# A nanobody against the strands of a DUF3247 protein

A surface made of β-strands poses a mixed chemical problem. Exposed backbone needs hydrogen-bond partners at the proper distance and angle, while the side chains around it alternate between greasy and polar. The site on this target, a DUF3247 family protein from Xanthomonadaceae, is mostly strand, with leucines and valines set among glutamines, serine and charged residues. A binder has to cover the former while accommodating the latter.

Target sequence: MSKYADAVHTDPETIAALQAWLPHLPEQAQVLVLLDDGTQVSGTVSVRPTLQTFRDHHEHEGINGVLRLDDLLDPAQQHYIWLDRIREVQPLAPAS

Starting nanobody: QVQLQESGGGLVQAGGSLRLSCAASERTDSFAAMGWFRQGPGKEREFAAAITIIFDATYYADSVKGRFTISRDNDKNTVYLQMNSLKPDDTAVYYCAAAELYGRGSVGDESYYAYWGQGTQVTVSS

In silico complex, binder last:
Amino acid sequence: MSKYADAVHTDPETIAALQAWLPHLPEQAQVLVLLDDGTQVSGTVSVRPTLQTFRDHHEHEGINGVLRLDDLLDPAQQHYIWLDRIREVQPLAPAS
Amino acid sequence: QVQLQESGGGLVQAGGSLRLSCAASERTDSFAAMGWFRQGPGKEREFAAAITIIFDATYYADSVKGRFTISRDNDKNTVYLQMNSLKPDDTAVYYCAAAELYGRGSVGDESYYAYWGQGTQVTVSS
Repeated sequence: MSKYADAVHTDPETIAALQAWLPHLPEQAQVLVLLDDGTQVSGTVSVRPTLQTFRDHHEHEGINGVLRLDDLLDPAQQHYIWLDRIREVQPLAPAS
Repeated sequence: QVQLQESGGGLVQAGGSLRLSCAASERTDSFAAMGWFRQGPGKEREFAAAITIIFDATYYADSVKGRFTISRDNDKNTVYLQMNSLKPDDTAVYYCAAAELYGRGSVGDESYYAYWGQGTQVTVSS
């Protein structure tokens, strides 16, 4: 069964840029993520994201990925982020 | 307690410039973002400009792009809004706001910001 995304990518340069995020998002890392629309999200990486094939809403196939962050303040809350929307990732120091 | 204090407002002729300052009582690196919102006469408060503190990325409402510049002093707990080419429609109370380091939100969204100053009046006459 195909999964759907708002955007998918087939060009090698974009796919390489998506791949380049993965080393910054290891499982259990606490990170702050800046999205292309100015949204900022902090959280713990629950599972290292992977690149996968999706279909867009015009049925074109391509590559994207989903990052899941578990909220640092409300552990029942999760944030799902498309990798192609990420502008920056910064590790956070653990809260003391 | 976080306190934000705006300064630099006043009366200016159309086409003129003003620089607003917002002093924070804590280090700015304690925040994810700082921004400026404004409320004109009879209007709802609206986003004007923001800066993400860790990333130094700046964001502007379409109505102020090219005319306003947000910046911060790395050694001070202060954010600035340089307003050039002012128009009568820029007349408003300008509020400084700061967002918590943790959580989720858009820099253009009022609900992202936990701390607010009392505002400074900017009046642009024709």

Numbering runs sequentially along each chain and follows no antibody scheme. All structures here are predicted, and every effect on binding is a computed judgment of the modelled interface, not a measurement.

At the start, the nanobody's CDR3 runs along the target's G38 to S42, making backbone hydrogen bonds through G103, G105 and V107, while its Y102 lies against the target's L72, L73 and L92. CDR2 covers a patch around the target's L32, L34 and Q90, and CDR1 reaches the target's Q40. Each variant carries one or two swaps in the nanobody and is compared with the template, the best design up to that point.

## The CDR3 backbone and the CDR2 aromatics

L101H, in CDR3, sharply decreases predicted affinity. The leucine only grazes the target's L32 and S42, yet with histidine there the complex can no longer be modelled with confidence. Such light contacts do not explain the loss, though the leucine may help to support its own loop.

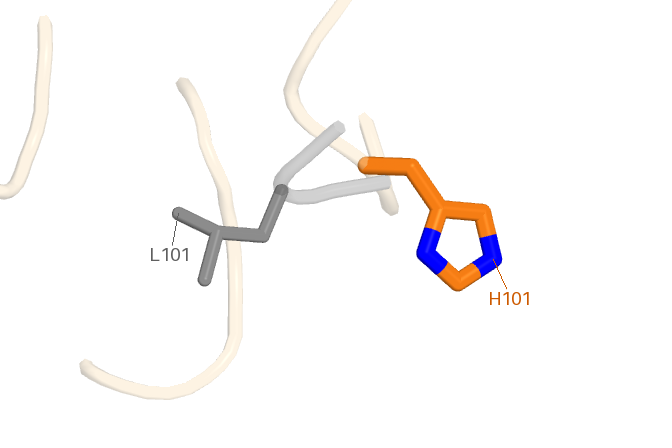
L101H, with no target residue near enough to draw; in the close-ups the old side chain is gray, the new one orange and target residues blue. Throughout, dashed lines are the polar contacts of just the one model drawn; the text counts only contacts that most of the models share.

With A32L/G105Q, predicted affinity again decreases steeply. The nanobody's A32 in CDR1 and G105 in CDR3 both hydrogen-bond to the target's Q40 through their backbones, and the variant has no reliable placement. Larger side chains could crowd either close approach, but the pair does not tell us which matters.

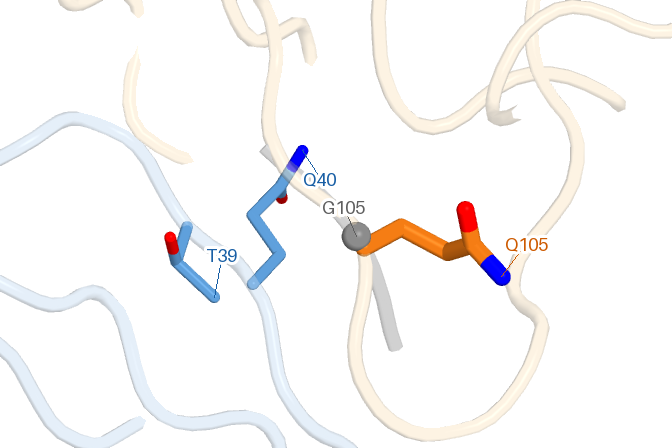
G105Q beside the target's T39 and Q40.

Y59L, in CDR2, decreases predicted affinity. The tyrosine rests against the target's G38, whereas leucine finds no lasting contact, and a new contact between the nanobody's F55 and the target's V33 does not compensate. Glycine leaves the target's backbone exposed, and a flat ring probably covers it better than a shorter, branched chain.

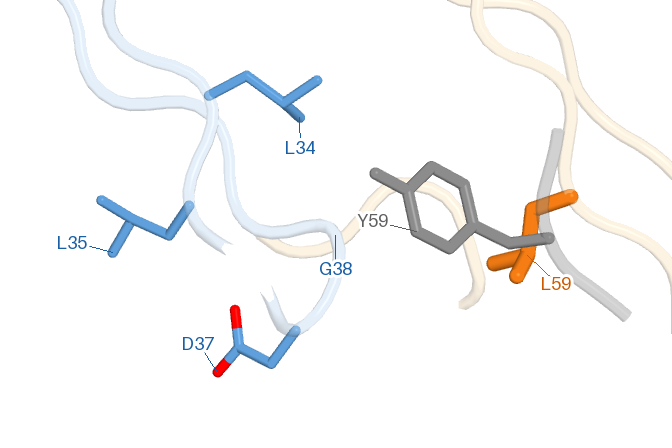
Y59L with the target's L34, L35, D37 and G38.

G105E brings a large decrease in predicted affinity. The glycine pairs backbone to backbone with the target's Q40, and with glutamate no dependable complex emerges. Bulk at so close an approach is one plausible cause, and placing a negative charge near the target's D36 and D37 may be another.

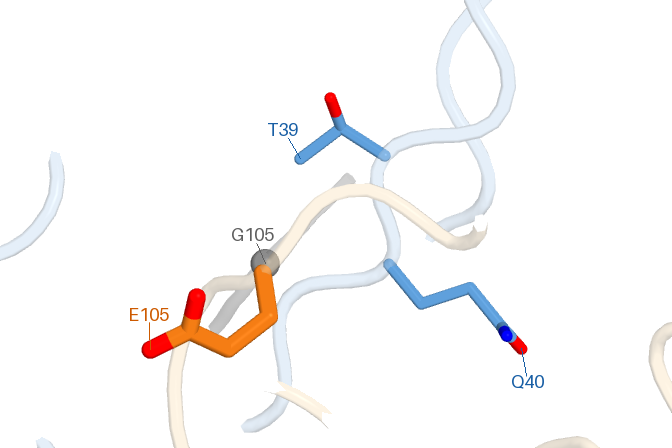
G105E next to the target's T39 and Q40.

Predicted affinity decreases greatly with F55L. This CDR2 phenylalanine spreads across the target's L32, L34, E88, V89 and Q90, and the leucine variant cannot be placed confidently. Leucine is still hydrophobic but offers less surface, which this template apparently cannot spare.

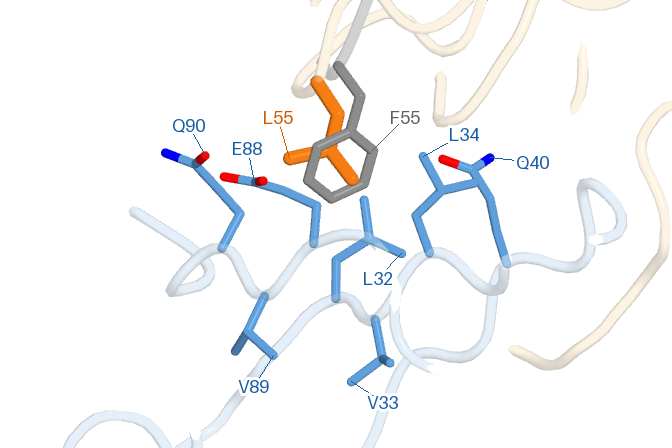
F55L among the target's L32, V33, L34, Q40, E88, V89 and Q90.

For Y59T, predicted affinity decreases. Like leucine, threonine loses the tyrosine's contact with the target's G38, while the nanobody's F55 picks up the target's V33. A polar and a nonpolar replacement fare alike, so the shared shortcoming seems to be the reach and flat face of the ring.

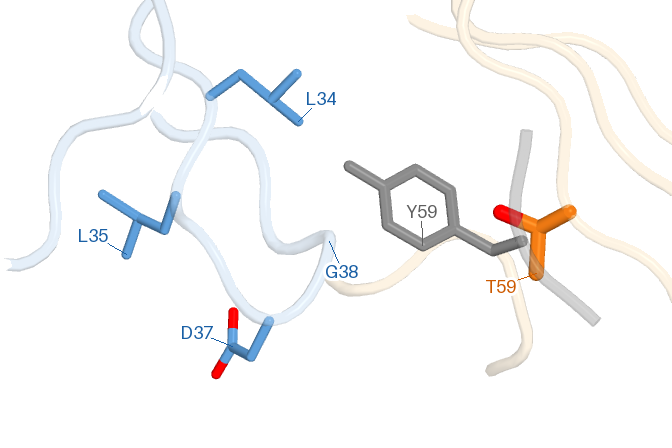
Y59T with the target's L34, L35, D37 and G38.

## The V41 and H79 surface and the L32 patch

A32G/R104Y increases predicted affinity and becomes the template. The nanobody's G32 keeps the backbone hydrogen bond to the target's Q40. In CDR3, arginine lay against the target's V41 and H79, and tyrosine holds both while adding T39. The nanobody's Y102 also gains contact with the target's S42. A rigid ring plausibly fits this largely uncharged surface better than a flexible cation, although the gain belongs to the two swaps together.

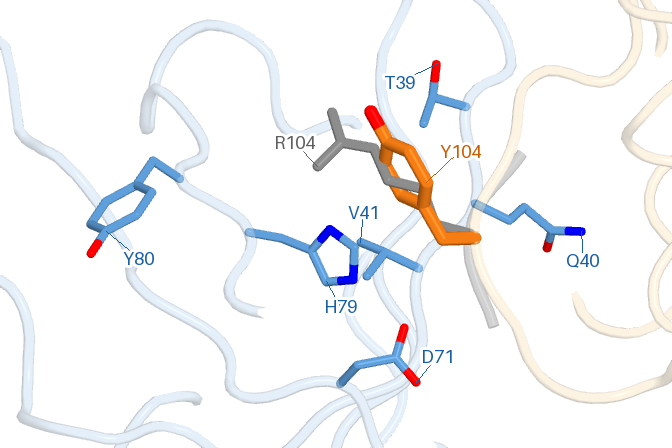
R104Y with the target's T39, Q40, V41, D71, H79 and Y80.

F55L/Y104M decreases predicted affinity by a wide margin. Leucine keeps most of the phenylalanine's patch but misses the target's V89, and methionine keeps the target's V41 and H79 but misses T39. Elsewhere, the nanobody's I54 leaves the target's Q90, and its G103 loses its hydrogen bonding to the target's S42. With both rings removed at once, this variant alone cannot divide the blame.

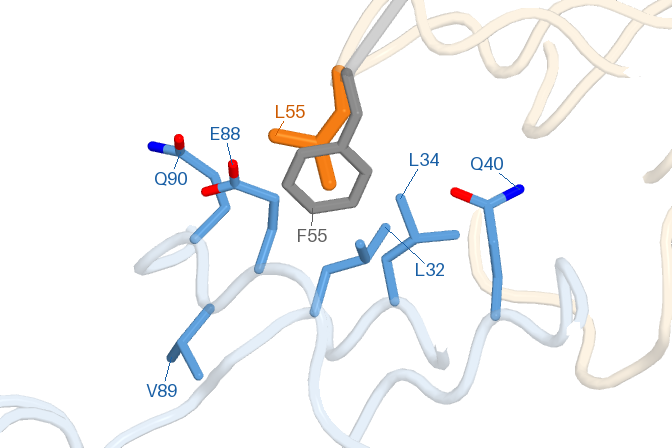
F55L, from the F55L/Y104M variant, with the target's L32, L34, Q40, E88, V89 and Q90.

F55L by itself, on this template, leaves predicted affinity about the same. The contacts with the target's V89, Q90 (from the nanobody's I54) and S42 (from its G103) are lost just as before, so those losses appear affordable, and the preceding drop points to Y104M, at least in combination. The same F55L was very costly in the starting design. Perhaps A32G/R104Y secures the complex well enough to tolerate a smaller residue here. The template keeps its phenylalanine.

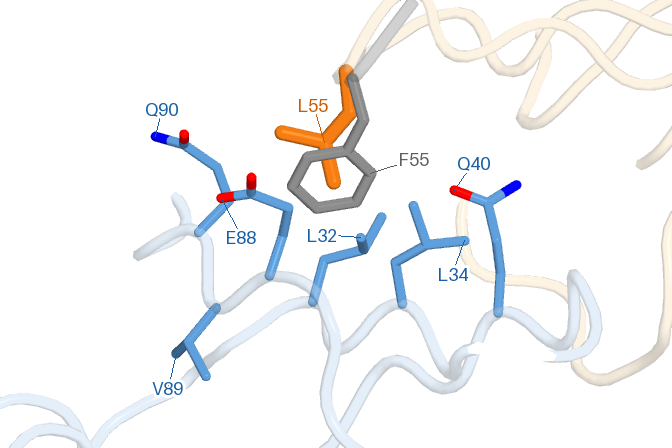
F55L alone, with the target's L32, L34, Q40, E88, V89 and Q90.

## The D37 to Q40 stretch

With G105D, predicted affinity decreases heavily. Where glycine paired with the backbone of the target's Q40, aspartate yields no trustworthy arrangement of the two proteins. It is shorter than glutamate and does no better, which suggests that a carboxylate suits this tight spot poorly at either length.

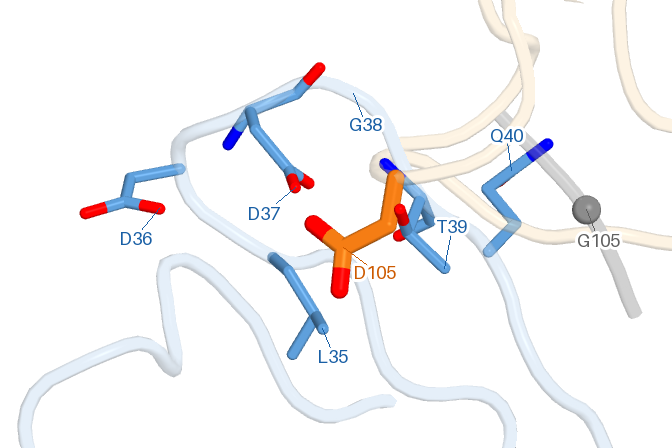
G105D laid onto the template's pose, beside the target's L35 to Q40.

Y59R also produces a large decrease in predicted affinity. In the current template the tyrosine touches the target's L34, D37 and G38, and hydrogen-bonds to its R87 and to the backbone of its L35. The arginine variant has no confidently modelled complex. Although it might have paired with the target's D37, arginine gives up the aromatic ring and would bring a positive charge toward R87.

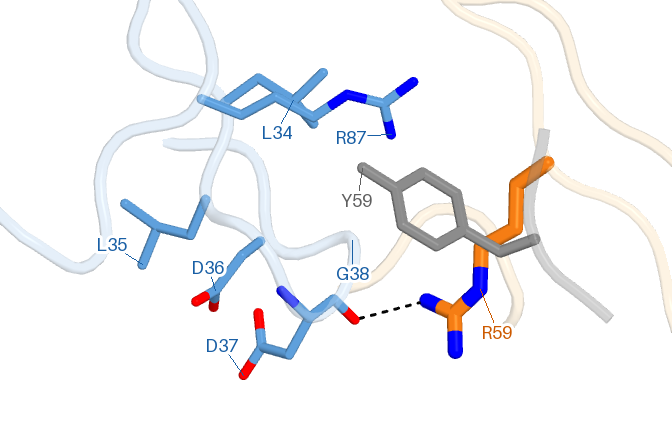
Y59R with the target's L34 to G38 and R87.

## CDR1, CDR2 and the target's L32 and Q90

T28I/I54R makes no appreciable difference to predicted affinity, and neither swap is kept. The nanobody's position 28, in CDR1, has no persistent target contact with either residue. At 54, arginine retains the isoleucine's contacts with the target's L32 and Q90 and adds hydrogen bonding to Q90, while the nanobody's F55 gains the target's V33 and Q40. The cost of desolvating and ordering a long charged chain may cancel what these extra contacts offer.

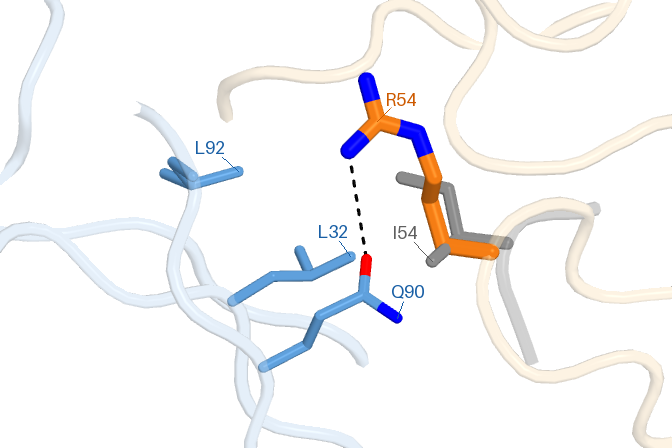
I54R with the target's L32, Q90 and L92.

Predicted affinity increases with I53L/I54V, and this pair joins the template. The nanobody's residue 53 makes no sustained contact with the target before or after, and valine at 54 meets the target's L32 and Q90 just as isoleucine did. The contacts do not account for the gain. CDR2 may settle more comfortably, but neither swap can be credited alone.

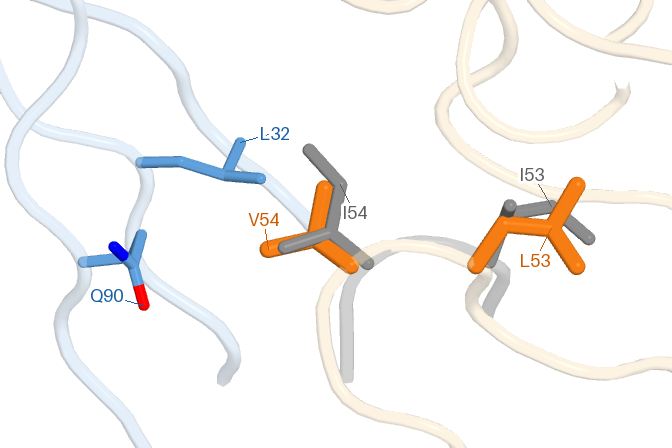
I54V and I53L, with the target's L32 and Q90.

G32R/A57M strongly decreases predicted affinity. The nanobody's G32 had its backbone bonded to the target's Q40, and its A57 in CDR2 only brushed the target's L34 and R87. With both enlarged, the binding geometry becomes uncertain. This echoes A32L/G105Q and hints at little room around the nanobody's position 32, though in both cases the other swap could be responsible.

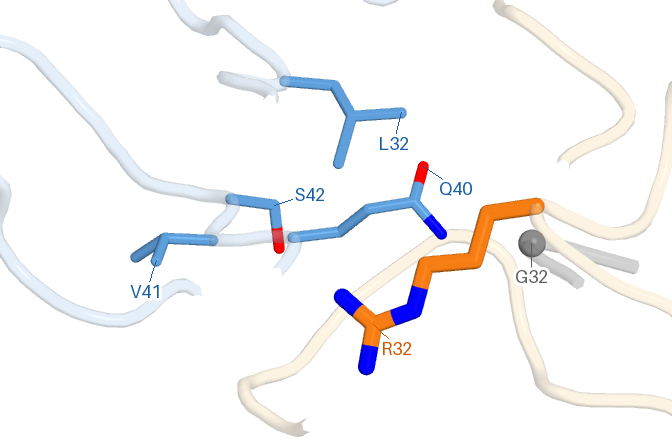
G32R with the target's L32, Q40, V41 and S42.

## Around the target's G38, Q40 and S42

For Y59F/G105S, predicted affinity is essentially unchanged, and the template stays. Phenylalanine gives up the tyrosine's hydrogen bond to the target's R87 but keeps D37 and G38 and touches L34. Serine preserves the backbone pairing with the target's Q40, although the nanobody's Y112 loses its hydrogen bond to that residue. Unless the swaps offset each other, the ring matters more than the hydroxyl at 59, and a small neutral side chain can fit at 105.

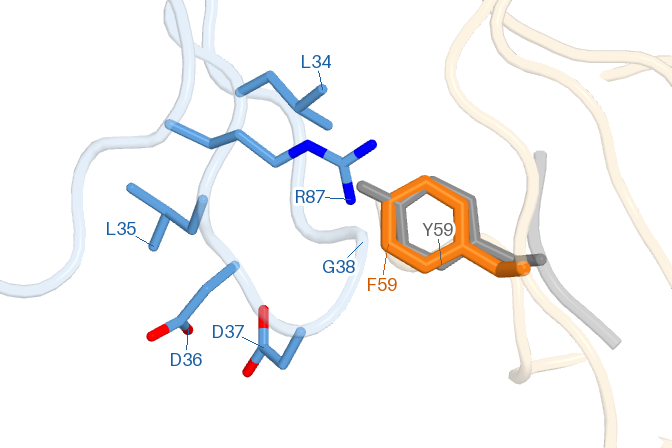
Y59F with the target's L34 to G38 and R87.

G103K, in CDR3, increases predicted affinity and is carried forward. The glycine's backbone hydrogen-bonded to the target's S42, whereas the lysine lacks that bonding and only skims the target's Q40 and L73, so the contacts do not explain the improvement. Lysine might restrain the loop or complement the target's overall negative charge, but no salt bridge appears.

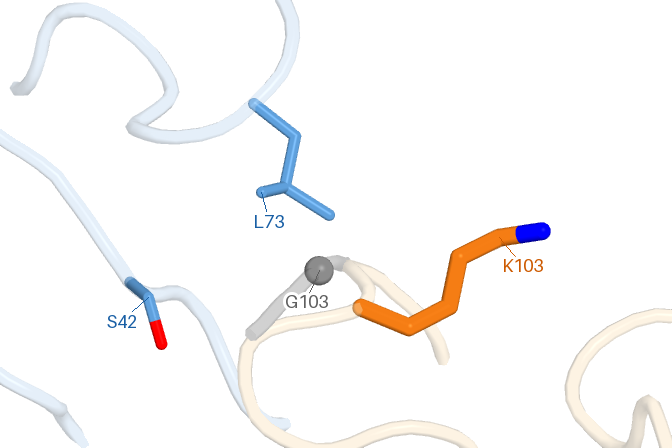
G103K near the target's S42 and L73.

With G105L, predicted affinity decreases. The backbone bond to the target's Q40 survives, the leucine adds contact with that residue, and the nanobody's K103 settles against the target's L73. However, the nanobody's T52 and Y112 both lose their hold on Q40. The leucine seems to make its contact by displacing existing partners, as one would expect at a crowded position.

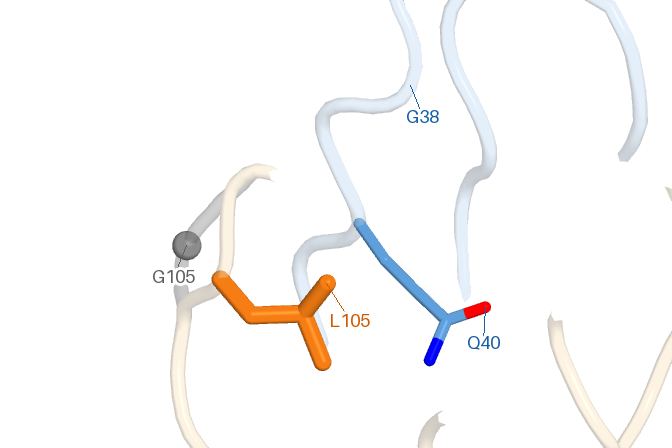
G105L beside the target's G38 and Q40.

T52R/G105H leads to a steep decrease in predicted affinity. The nanobody's T52 in CDR2 sits against the target's Q40 and its G105 pairs with that residue's backbone, and once both are replaced no convincing complex is predicted. Two bulky side chains converging on one glutamine probably overfill the space, though their separate effects are unknown.

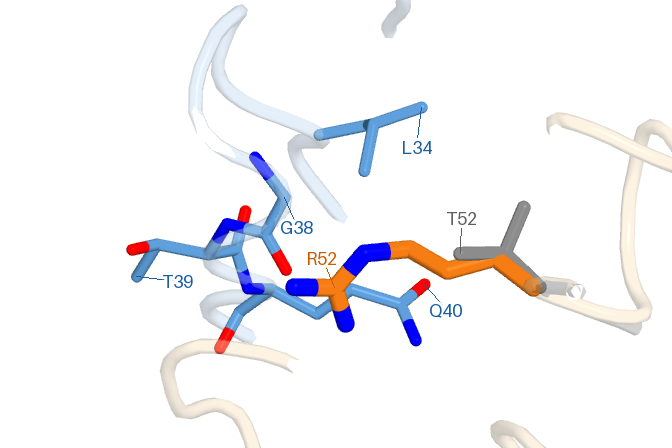
T52R laid onto the template's pose, with the target's L34, G38, T39 and Q40.

## The target's T39, V41 and H79

Y104L decreases predicted affinity sharply. Leucine still meets the target's V41 and H79 but falls short of T39, and the nanobody's Y59 loses contact with the target's L34. Arginine and methionine also missed T39. Hydrophobicity alone therefore seems insufficient here, and tyrosine's advantage probably lies in spanning the whole surface.

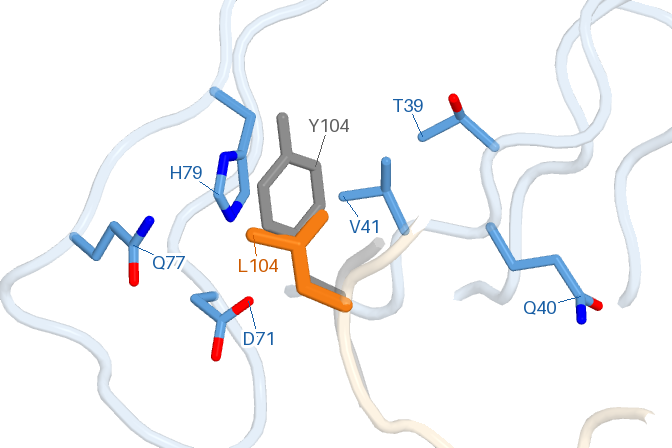
Y104L with the target's T39, Q40, V41, D71, Q77 and H79.

## What this target wants

The best design carries A32G/I53L/I54V/G103K/R104Y. Its predicted affinity is far higher than that of the start, and its interface is modelled with confidence.

Final nanobody: QVQLQESGGGLVQAGGSLRLSCAASERTDSFGAMGWFRQGPGKEREFAAAITLVFDATYYADSVKGRFTISRDNDKNTVYLQMNSLKPDDTAVYYCAAAELYKYGSVGDESYYAYWGQGTQVTVSS

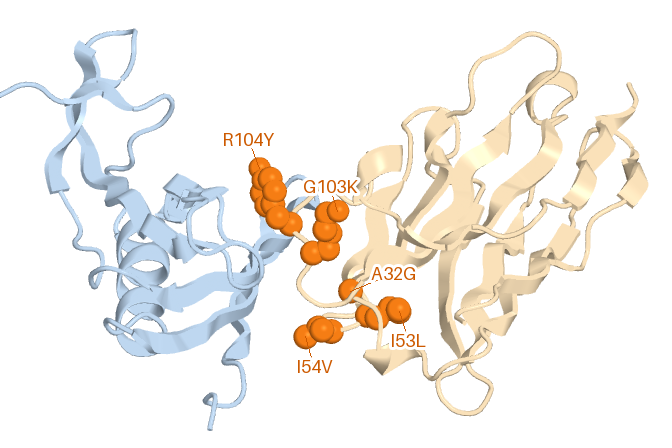
The whole final complex, with the target pale blue, the nanobody pale orange and the side chains that differ from the start as orange spheres.

The predictions favor a close backbone fit along the target's G38 to Q40. The nanobody's G105 and V107 pair with this strand, and its G32, T52 and Y112 gather around Q40. Glycine is the safest choice at 105, where serine looks tolerable, leucine is costly and acidic residues are much worse. Small residues also look prudent at the nanobody's 32 and 52, although larger ones appear only in paired swaps.

Around this strand, the predictions favor aromatic rings. The nanobody's position 104 does best with tyrosine across the target's T39, V41 and H79. Its position 59 needs a ring over the target's G38, with phenylalanine an apparent alternative to tyrosine, and leucine, threonine and arginine to be avoided. Its F55 covers the target's L32, L34 and E88 to Q90, and leucine substitutes only in the improved background. Y102 covers the target's L72, L73 and L92 but is never varied.

At the margins, the predictions favor the nanobody's L53 with V54, lysine at 103, and leucine over histidine at 101, for reasons the contacts leave open. Extra hydrogen bonds are no dependable guide to predicted affinity here. The more consistent approach is to keep the rings in place and avoid bulk around the target's Q40.